The target, an HPt domain-containing protein from Ruegeria profundi: MADLPLDADIFDTLQDTMGEGFVEDLVNTFLEEAPGLIKEMKAAMVVGDADKFRRGAHSLKSNANVFGATDLAKQARQLELGGLNSDNGPQIEALEDRYAEASAALIEWRDG

The starting binder, a nanobody (VHH): EVQLVESGGGLVQAGGSLRLSCVASGIGARLLAMAWYRQPPGNERDWVATIVRERIDYADSVKGRFTVSRDNAKNTLYLQMNSLEPEDTATYYCWDYFQQIWGQGTLVTVSS

Backbone model:
């Protein structure tokens, strides 16, 4: 349960409260914007821009929480709190893995 | 950090009009998915309207009287309220779905 890409209580409540059409528009917006956030974090790592790195992580954490993508949000929070450091390479790889899991679940919900 | 500030509230006679503003500030402030909520005295927050992408949805109680608009150049969300009734009396809040933040609220009082 805790390892699922989307927390069913959070995601189902969003749908029940706002309707499927609204949630589809949120999902599409997230899928359009999130890759850019990750790209910005990677660019910030290269140039050493600690503020840009943390802002990208914060935004991704907040976006993930909308849908109950709890593992993605947790990884993004770790990057937000830890900032630039020598472990960022593996941390970004883990973040990308959590994003791939969350995005696949959202796409399956939207298209299934 | 992104912050939302509502303004434009006040005392108005039944049948009157008010225009509320919600200004988003801070680096990375964007108005991608927004809502207006209201909290009548002594009650829970009620959904009023949402805007995401090209979709704008309204609660049945305000449909035809309230209009949401967005000025991206000013990072401002608007709520035009016409034909106000005493039951519209509430503190009005804007909500950013992706940032997961509320504004501080602006009080609207409609007198008979």
């Amino acid at each position: 349960m805790a390892d699922l890409p989307l927390d069913a209580d959070i995601f189902d409540t969003l749908q029940d409260t706002m309707g499927e059409g609204f949630v589809e528009d949120l999902v599409n917006t997230f899928l359009e914007e999130a890759p850019g956030l990750i790209k910005e974090m990677k660019a910030a790592m290269v140039v050493g821009d600690a503020d840009k790195f943390r802002r990208g992580a914060h935004s991704l954490k907040s976006n993930a929480n909308v849908f109950g993508a709890t593992d993605l949000a947790k990884q993004a929070r770790q990057l937000e709190l830890g900032g630039l450091n020598s472990d960022n390479g593996p941390q970004i790889e883990a973040l990308e893995d959590r994003y791939a899991e969350a995005s696949a679940a959202l796409i399956e919900w939207r298209d299934g | 950090e992104v912050q939302l500030v509502e303004s434009g509230g006040g005392l108005v006679q039944a049948g009157g009009s008010l225009r509320l503003s919600c200004v988003a500030s801070g680096i990375g402030a964007r108005l991608l998915a927004m809502a207006w909520y209201r909290q009548p005295p002594g009650n829970e927050r009620d959904w009023v309207a949402t805007i995401v992408r090209e979709r704008i949805d309204y609660a049945d109680s305000v449909k035809g009287r309230f209009t949401v608009s967005r000025d991206n150049a000013k990072n401002t969300l608007y709520l035009q309220m016409n034909s106000l009734e005493p039951e519209d009396t509430a503190t009005y809040y804007c909500w950013d779905y992706f940032q997961q933040i509320w504004g501080q609220g602006t009080l609207v009082t409609v007198s008979s």

The site was helical, with hydrophobic target residues (Met18, Phe22, Leu26, Phe30, Val66, Phe67) alongside polar Thr29 and acidic Asp25, Glu32 and Glu33. Residues were numbered sequentially along each chain, without an antibody scheme, and every swap was in the binder. All structures and binding effects were computed estimates that would need confirming by experiment.

## Trial 1: p.Arg55Lys

Binder Arg55, in CDR2, lay against target Gly21 and Phe22 and formed a salt bridge with Asp25. Modeling suggested that, upon p.Arg55Lys, the binder lost affinity. Lysine kept the bridge and the Phe22 contact but left target Gly21. Arginine's broad, flat tip perhaps covered this surface better.

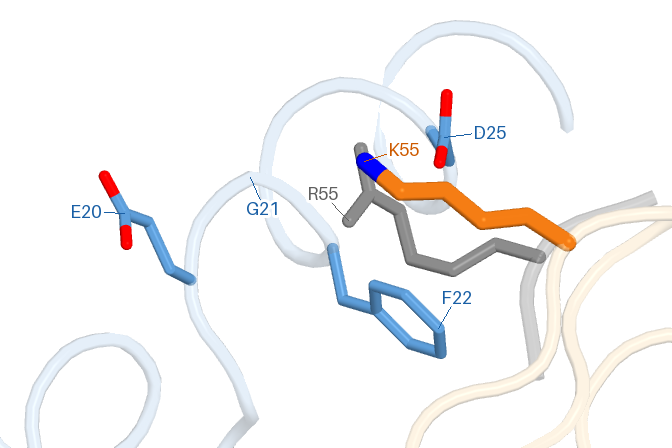
The p.Arg55Lys swap (old side chain gray, new orange) beside target Glu20, Gly21, Phe22 and Asp25 (blue). Here and below, any dashes link polar atoms that lie close in one sampled model; some don't hold up in repeat predictions, and the text doesn't count them.

## Trial 2: p.Gln99Leu

Binder Gln99, in CDR3, grazed target His58, Ser59 and Ser62. The p.Gln99Leu variant's predicted affinity sank below that of the parent sequence. Leucine only brushed target Ser62, so it probably placed a greasy group in polar surroundings without burying it.

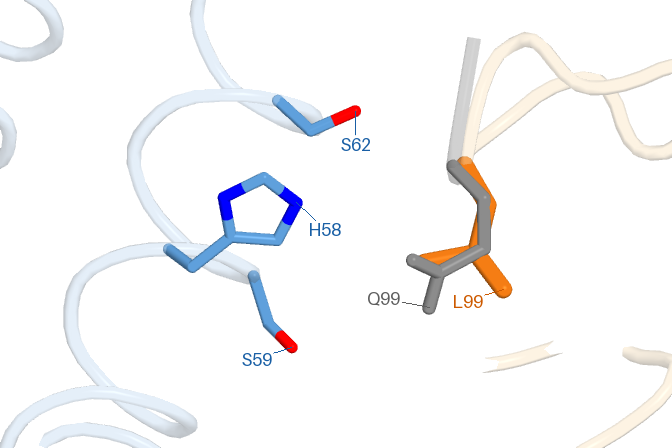
The p.Gln99Leu swap with target His58, Ser59 and Ser62.

## Trial 3: p.Gln100Leu

Binder Gln100, also in CDR3, lightly met target Ser62 and Val66. With p.Gln100Leu in the binder, predicted affinity fell sharply. Leucine settled against target Val66, a seemingly suitable partner, so the contacts did not explain the loss.

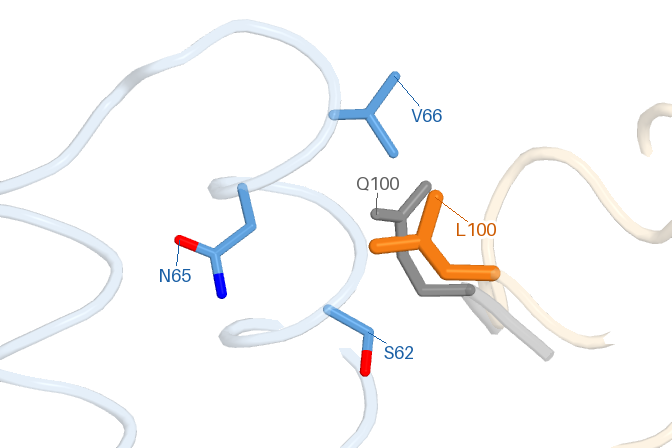
The p.Gln100Leu swap with target Ser62, Asn65 and Val66.

## Trial 4: p.Val52Asn

Binder Val52, in CDR2, rested on target Phe22 and Asp25. The p.Val52Asn variant was predicted to associate far less readily than the parent sequence. Asparagine hydrogen-bonded to target Thr29 and the Asp25 backbone but left Phe22, while binder Arg53 lost its own bond to Thr29. The new polar bonds apparently could not repay the lost nonpolar contact and the disturbed neighbor.

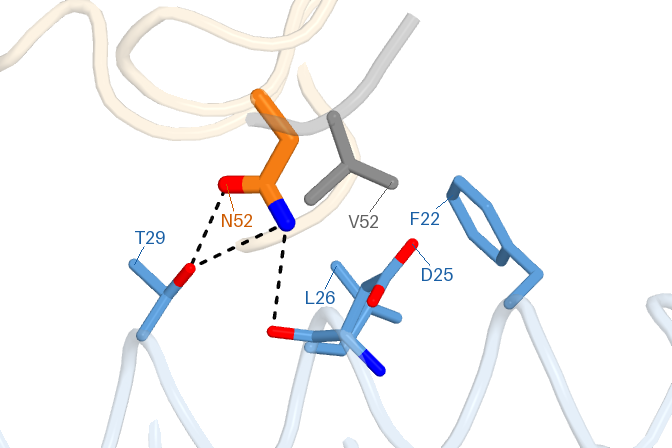
The p.Val52Asn swap with target Phe22, Asp25, Leu26 and Thr29.

## Trial 5: p.Ala33Leu

Binder Ala33, in CDR1, just reached target Leu26. When p.Ala33Leu was applied, modeled binding went down steeply. The variant could not be placed reliably on the target, so its contacts were unknown. There may have been no room for a larger side chain.

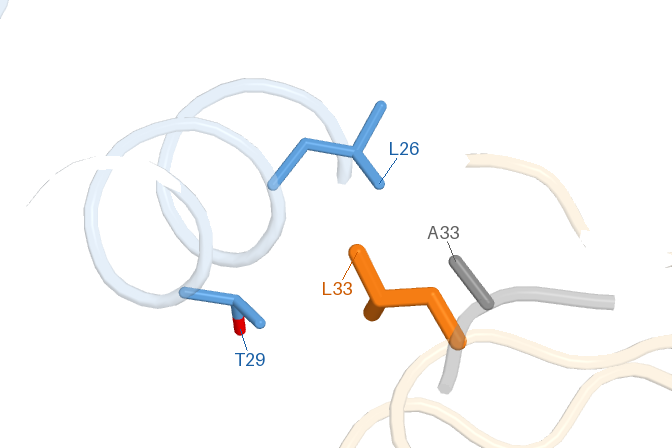
The p.Ala33Leu swap with target Leu26 and Thr29.

## Trial 6: p.Phe98Gly

Binder Phe98, in CDR3, nestled among target Leu26, Thr29, Phe30, Asn63 and Phe67. Modeling suggested that p.Phe98Gly cost the binder a great deal of affinity. No trustworthy bound arrangement emerged. Removing the ring presumably emptied a largely hydrophobic pocket, and glycine may also have loosened the loop.

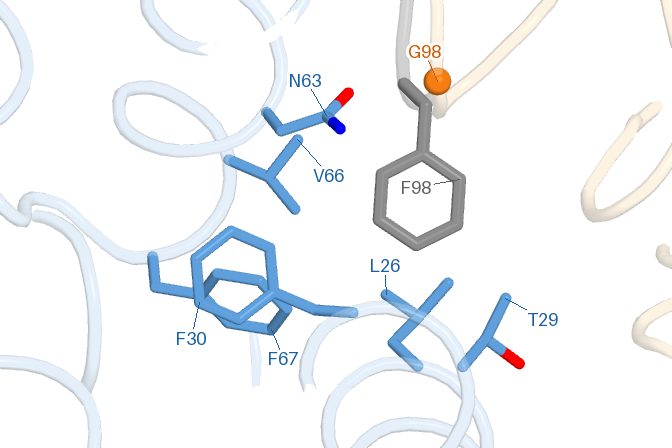
The p.Phe98Gly variant laid onto the parent sequence's pose, with target Leu26, Thr29, Phe30, Asn63, Val66 and Phe67.

## Trial 7: p.Phe98Trp

The next swap put a larger ring in place of binder Phe98, in the pocket around target Leu26, Phe30 and Phe67. The p.Phe98Trp variant's computed affinity dropped far below that of the parent sequence. Tryptophan kept the old contacts, added target Val66 and made a backbone hydrogen bond to Ser62. These contacts did not account for the drop, though the bulkier ring may have fitted only with strain.

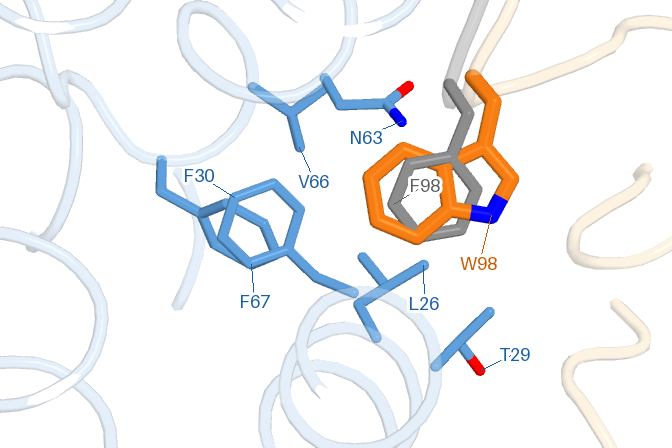
The p.Phe98Trp swap with target Leu26, Thr29, Phe30, Asn63, Val66 and Phe67.

## Trial 8: p.Val52His

Binder Val52, against target Phe22 and Asp25, was next exchanged for a polar ring. Putting p.Val52His into the binder lowered predicted affinity. Histidine touched target Asp25 and Leu26 and hydrogen-bonded to Thr29, but binder Leu32 came away from target Thr29 and Glu33. Like asparagine, histidine gave up target Phe22, suggesting that a compact nonpolar residue suited this spot.

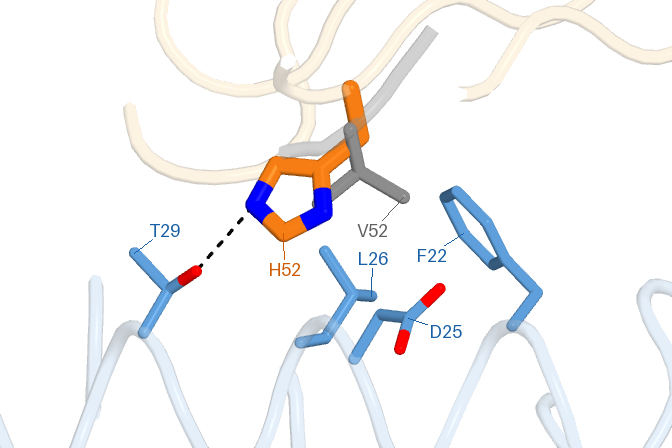
The p.Val52His swap with target Phe22, Asp25, Leu26 and Thr29.

## Trial 9: p.Leu32Ser

Binder Leu32, in CDR1, leaned on target Thr29 and Glu33. In the model, the p.Leu32Ser variant associated less readily than the parent sequence. Serine traded those contacts for a hydrogen bond to target Glu33. Such a bond competes with water and was probably worth less than the surface leucine had covered.

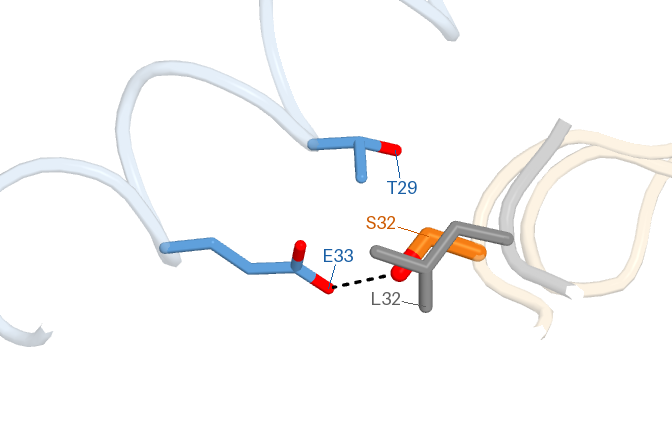
The p.Leu32Ser swap with target Thr29 and Glu33.

## Trial 10: p.Arg53Ser

Binder Arg53, in CDR2, lay along target Asp25, hydrogen-bonded to Thr29 and formed a salt bridge with Glu32. Once p.Arg53Ser was applied, expected binding went down sharply. Serine only skimmed target Thr29, and binder Arg55 slipped off target Gly21 and Phe22. Serine likely lacked both the reach and the charge for this acidic stretch.

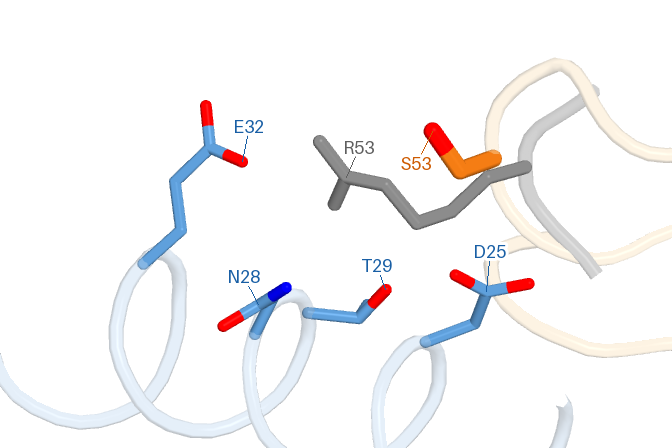
The p.Arg53Ser swap with target Asp25, Asn28, Thr29 and Glu32.

## Trial 11: p.Arg53Leu

A hydrophobic residue then replaced binder Arg53, the partner of target Asp25, Thr29 and Glu32. Modeling suggested that, upon p.Arg53Leu, the binder lost much of its affinity. The complex was too uncertain to read contacts from. Leucine's side chain can form neither salt bridges nor hydrogen bonds, which plausibly explained the result.

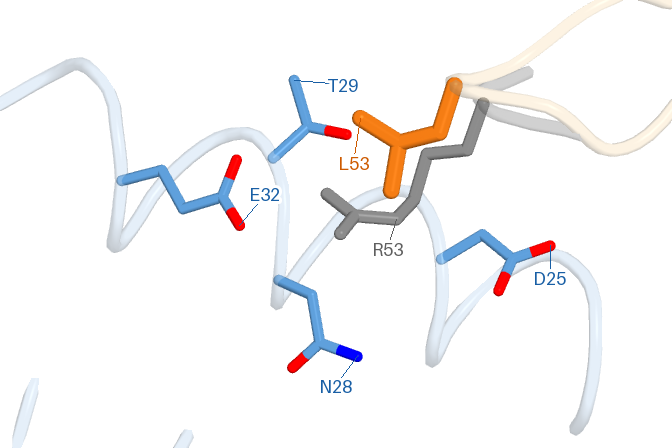
The p.Arg53Leu swap with target Asp25, Asn28, Thr29 and Glu32.

## Trial 12: p.Phe98Tyr

This swap added a hydroxyl to binder Phe98, whose ring reached target Phe30 and Phe67. The p.Phe98Tyr variant's modeled affinity sank far below that of the parent sequence. Tyrosine hydrogen-bonded to the backbone of target Leu26 but lost both aromatic partners. Taken with glycine and tryptophan, this suggested a pocket closely matched to phenylalanine's size and nonpolar character.

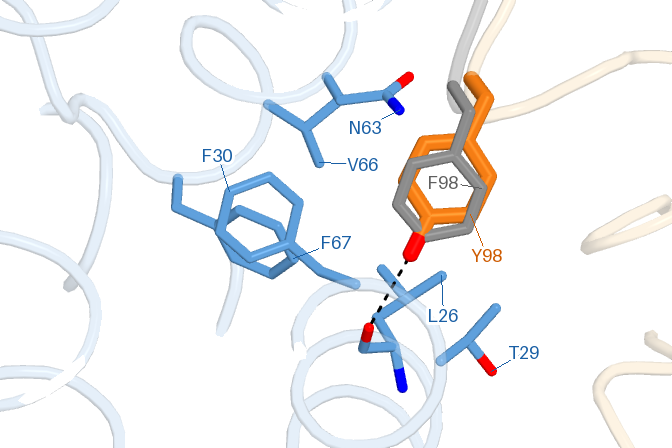
The p.Phe98Tyr swap with target Leu26, Thr29, Phe30, Asn63, Val66 and Phe67.

## Trial 13: p.Tyr97Ile

Binder Tyr97, in CDR3, sat against target Phe22. With p.Tyr97Ile in the binder, predicted affinity rose. Isoleucine met target Leu26, as did binder Val52. Binder Asp57 reached target Phe22, and binder Arg55 hydrogen-bonded to the target's Gly21 backbone. The smaller, branched side chain may have let the surfaces settle closer. This variant became the parent sequence.

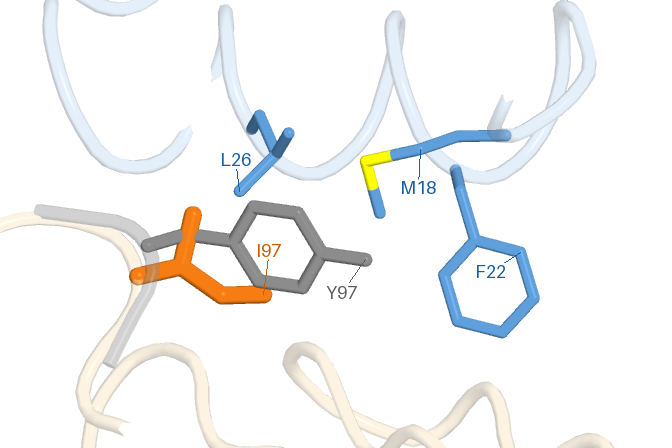
The p.Tyr97Ile swap with target Met18, Phe22 and Leu26.

## Trial 14: p.Thr50Gly

Binder Thr50, in CDR2, now pressed against target Phe22. The p.Thr50Gly variant was predicted to associate more readily than the parent sequence. Glycine hardly touched Phe22, but binder Ile97 gained that contact and binder framework Trp47 reached target Thr17. Binder Arg55 lost its backbone hydrogen bond and salt bridge, though it lay against target Asp25. The freed space probably improved the surrounding fit enough to compensate. The swap was carried forward with p.Tyr97Ile.

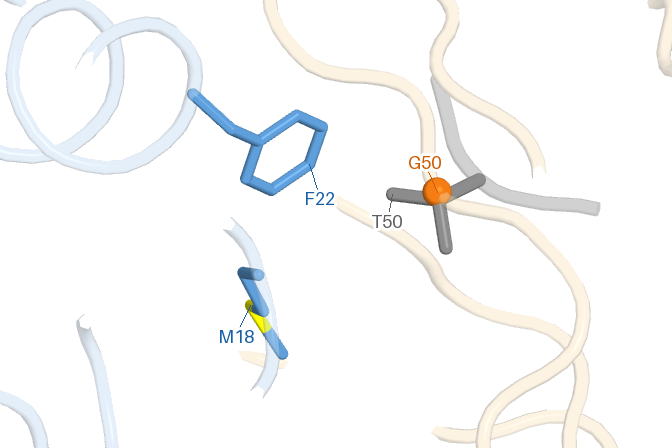
The p.Thr50Gly swap with target Met18 and Phe22.

## Trial 15: p.Gly50Tyr

Binder Gly50 made only glancing contact with target Phe22. When p.Gly50Tyr was applied, computed binding went down. Tyrosine covered target Met18 and Phe22, and the binder's Arg55 salt bridge returned, but binder Trp47 and Ile97 lost target Thr17 and Phe22, respectively. As with threonine, a side chain here seemed to obstruct its neighbors, so glycine stayed.

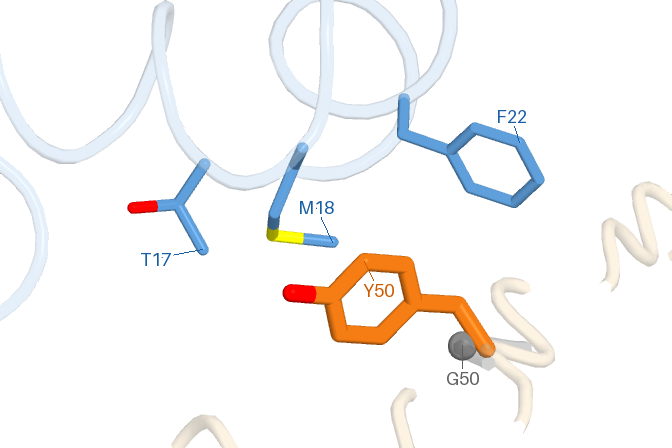
The p.Gly50Tyr swap with target Thr17, Met18 and Phe22.

## Trial 16: p.Arg53Ile

Binder Arg53 still engaged target Asp25, Thr29 and Glu32. Modeling suggested that, upon p.Arg53Ile, the binder lost affinity. Isoleucine merely brushed target Thr29, and binder Leu32 left target Glu33. As with serine and leucine, the missing charge and reach were the likely cause.

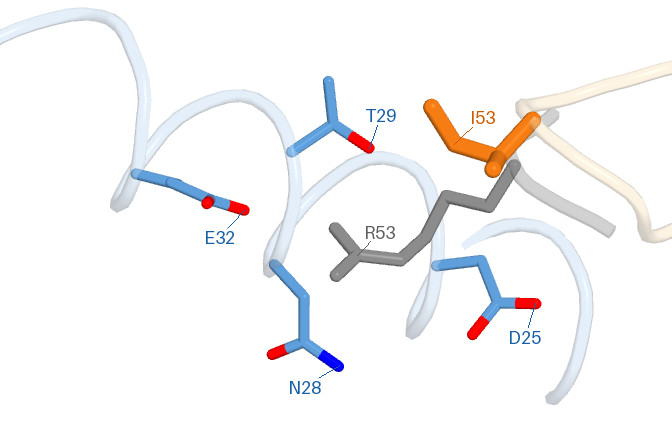
The p.Arg53Ile swap with target Asp25, Asn28, Thr29 and Glu32.

## The final design and what the target wants

The best design carried p.Thr50Gly and p.Tyr97Ile. It was predicted to bind far better than the starting nanobody, with a confidently modeled interface.

Final sequence: EVQLVESGGGLVQAGGSLRLSCVASGIGARLLAMAWYRQPPGNERDWVAGIVRERIDYADSVKGRFTVSRDNAKNTLYLQMNSLEPEDTATYYCWDIFQQIWGQGTLVTVSS

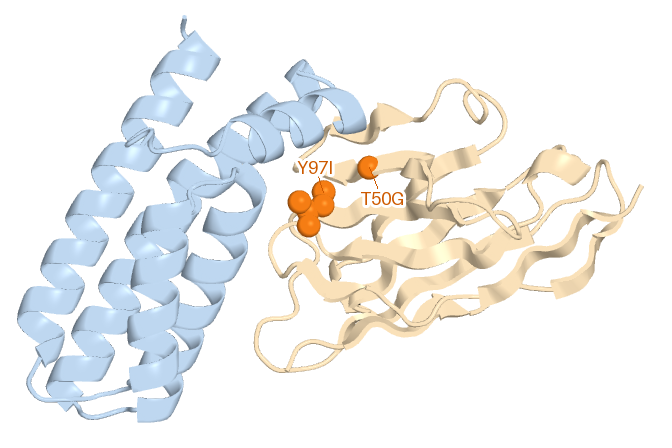
The whole final complex, with the target pale blue, the binder pale orange and the changed positions as orange spheres.

The predictions favored a closely fitted hydrophobic center. Binder Phe98 filled the pocket around target Leu26, Phe30 and Phe67, while binder Ile97 finally spanned target Met18, Phe22, Leu26 and Val66. Binder positions 52 and 32 preferred nonpolar valine and leucine, and positions 33 and 50 did best kept small, as alanine and glycine.

Along the acidic edge, the predictions favored long, positive side chains: binder Arg53 paired with target Glu32, and binder Arg55 covered target Gly21, Phe22 and Asp25. Binder Arg30 bridged to target Glu33 but was never varied. Glutamine was preferred to leucine at binder positions 99 and 100.

The changes to avoid, by these predictions, were resizing the Phe98 ring or making it polar, removing the Arg53 charge, crowding the small positions, and trading nonpolar contact for hydrogen bonds.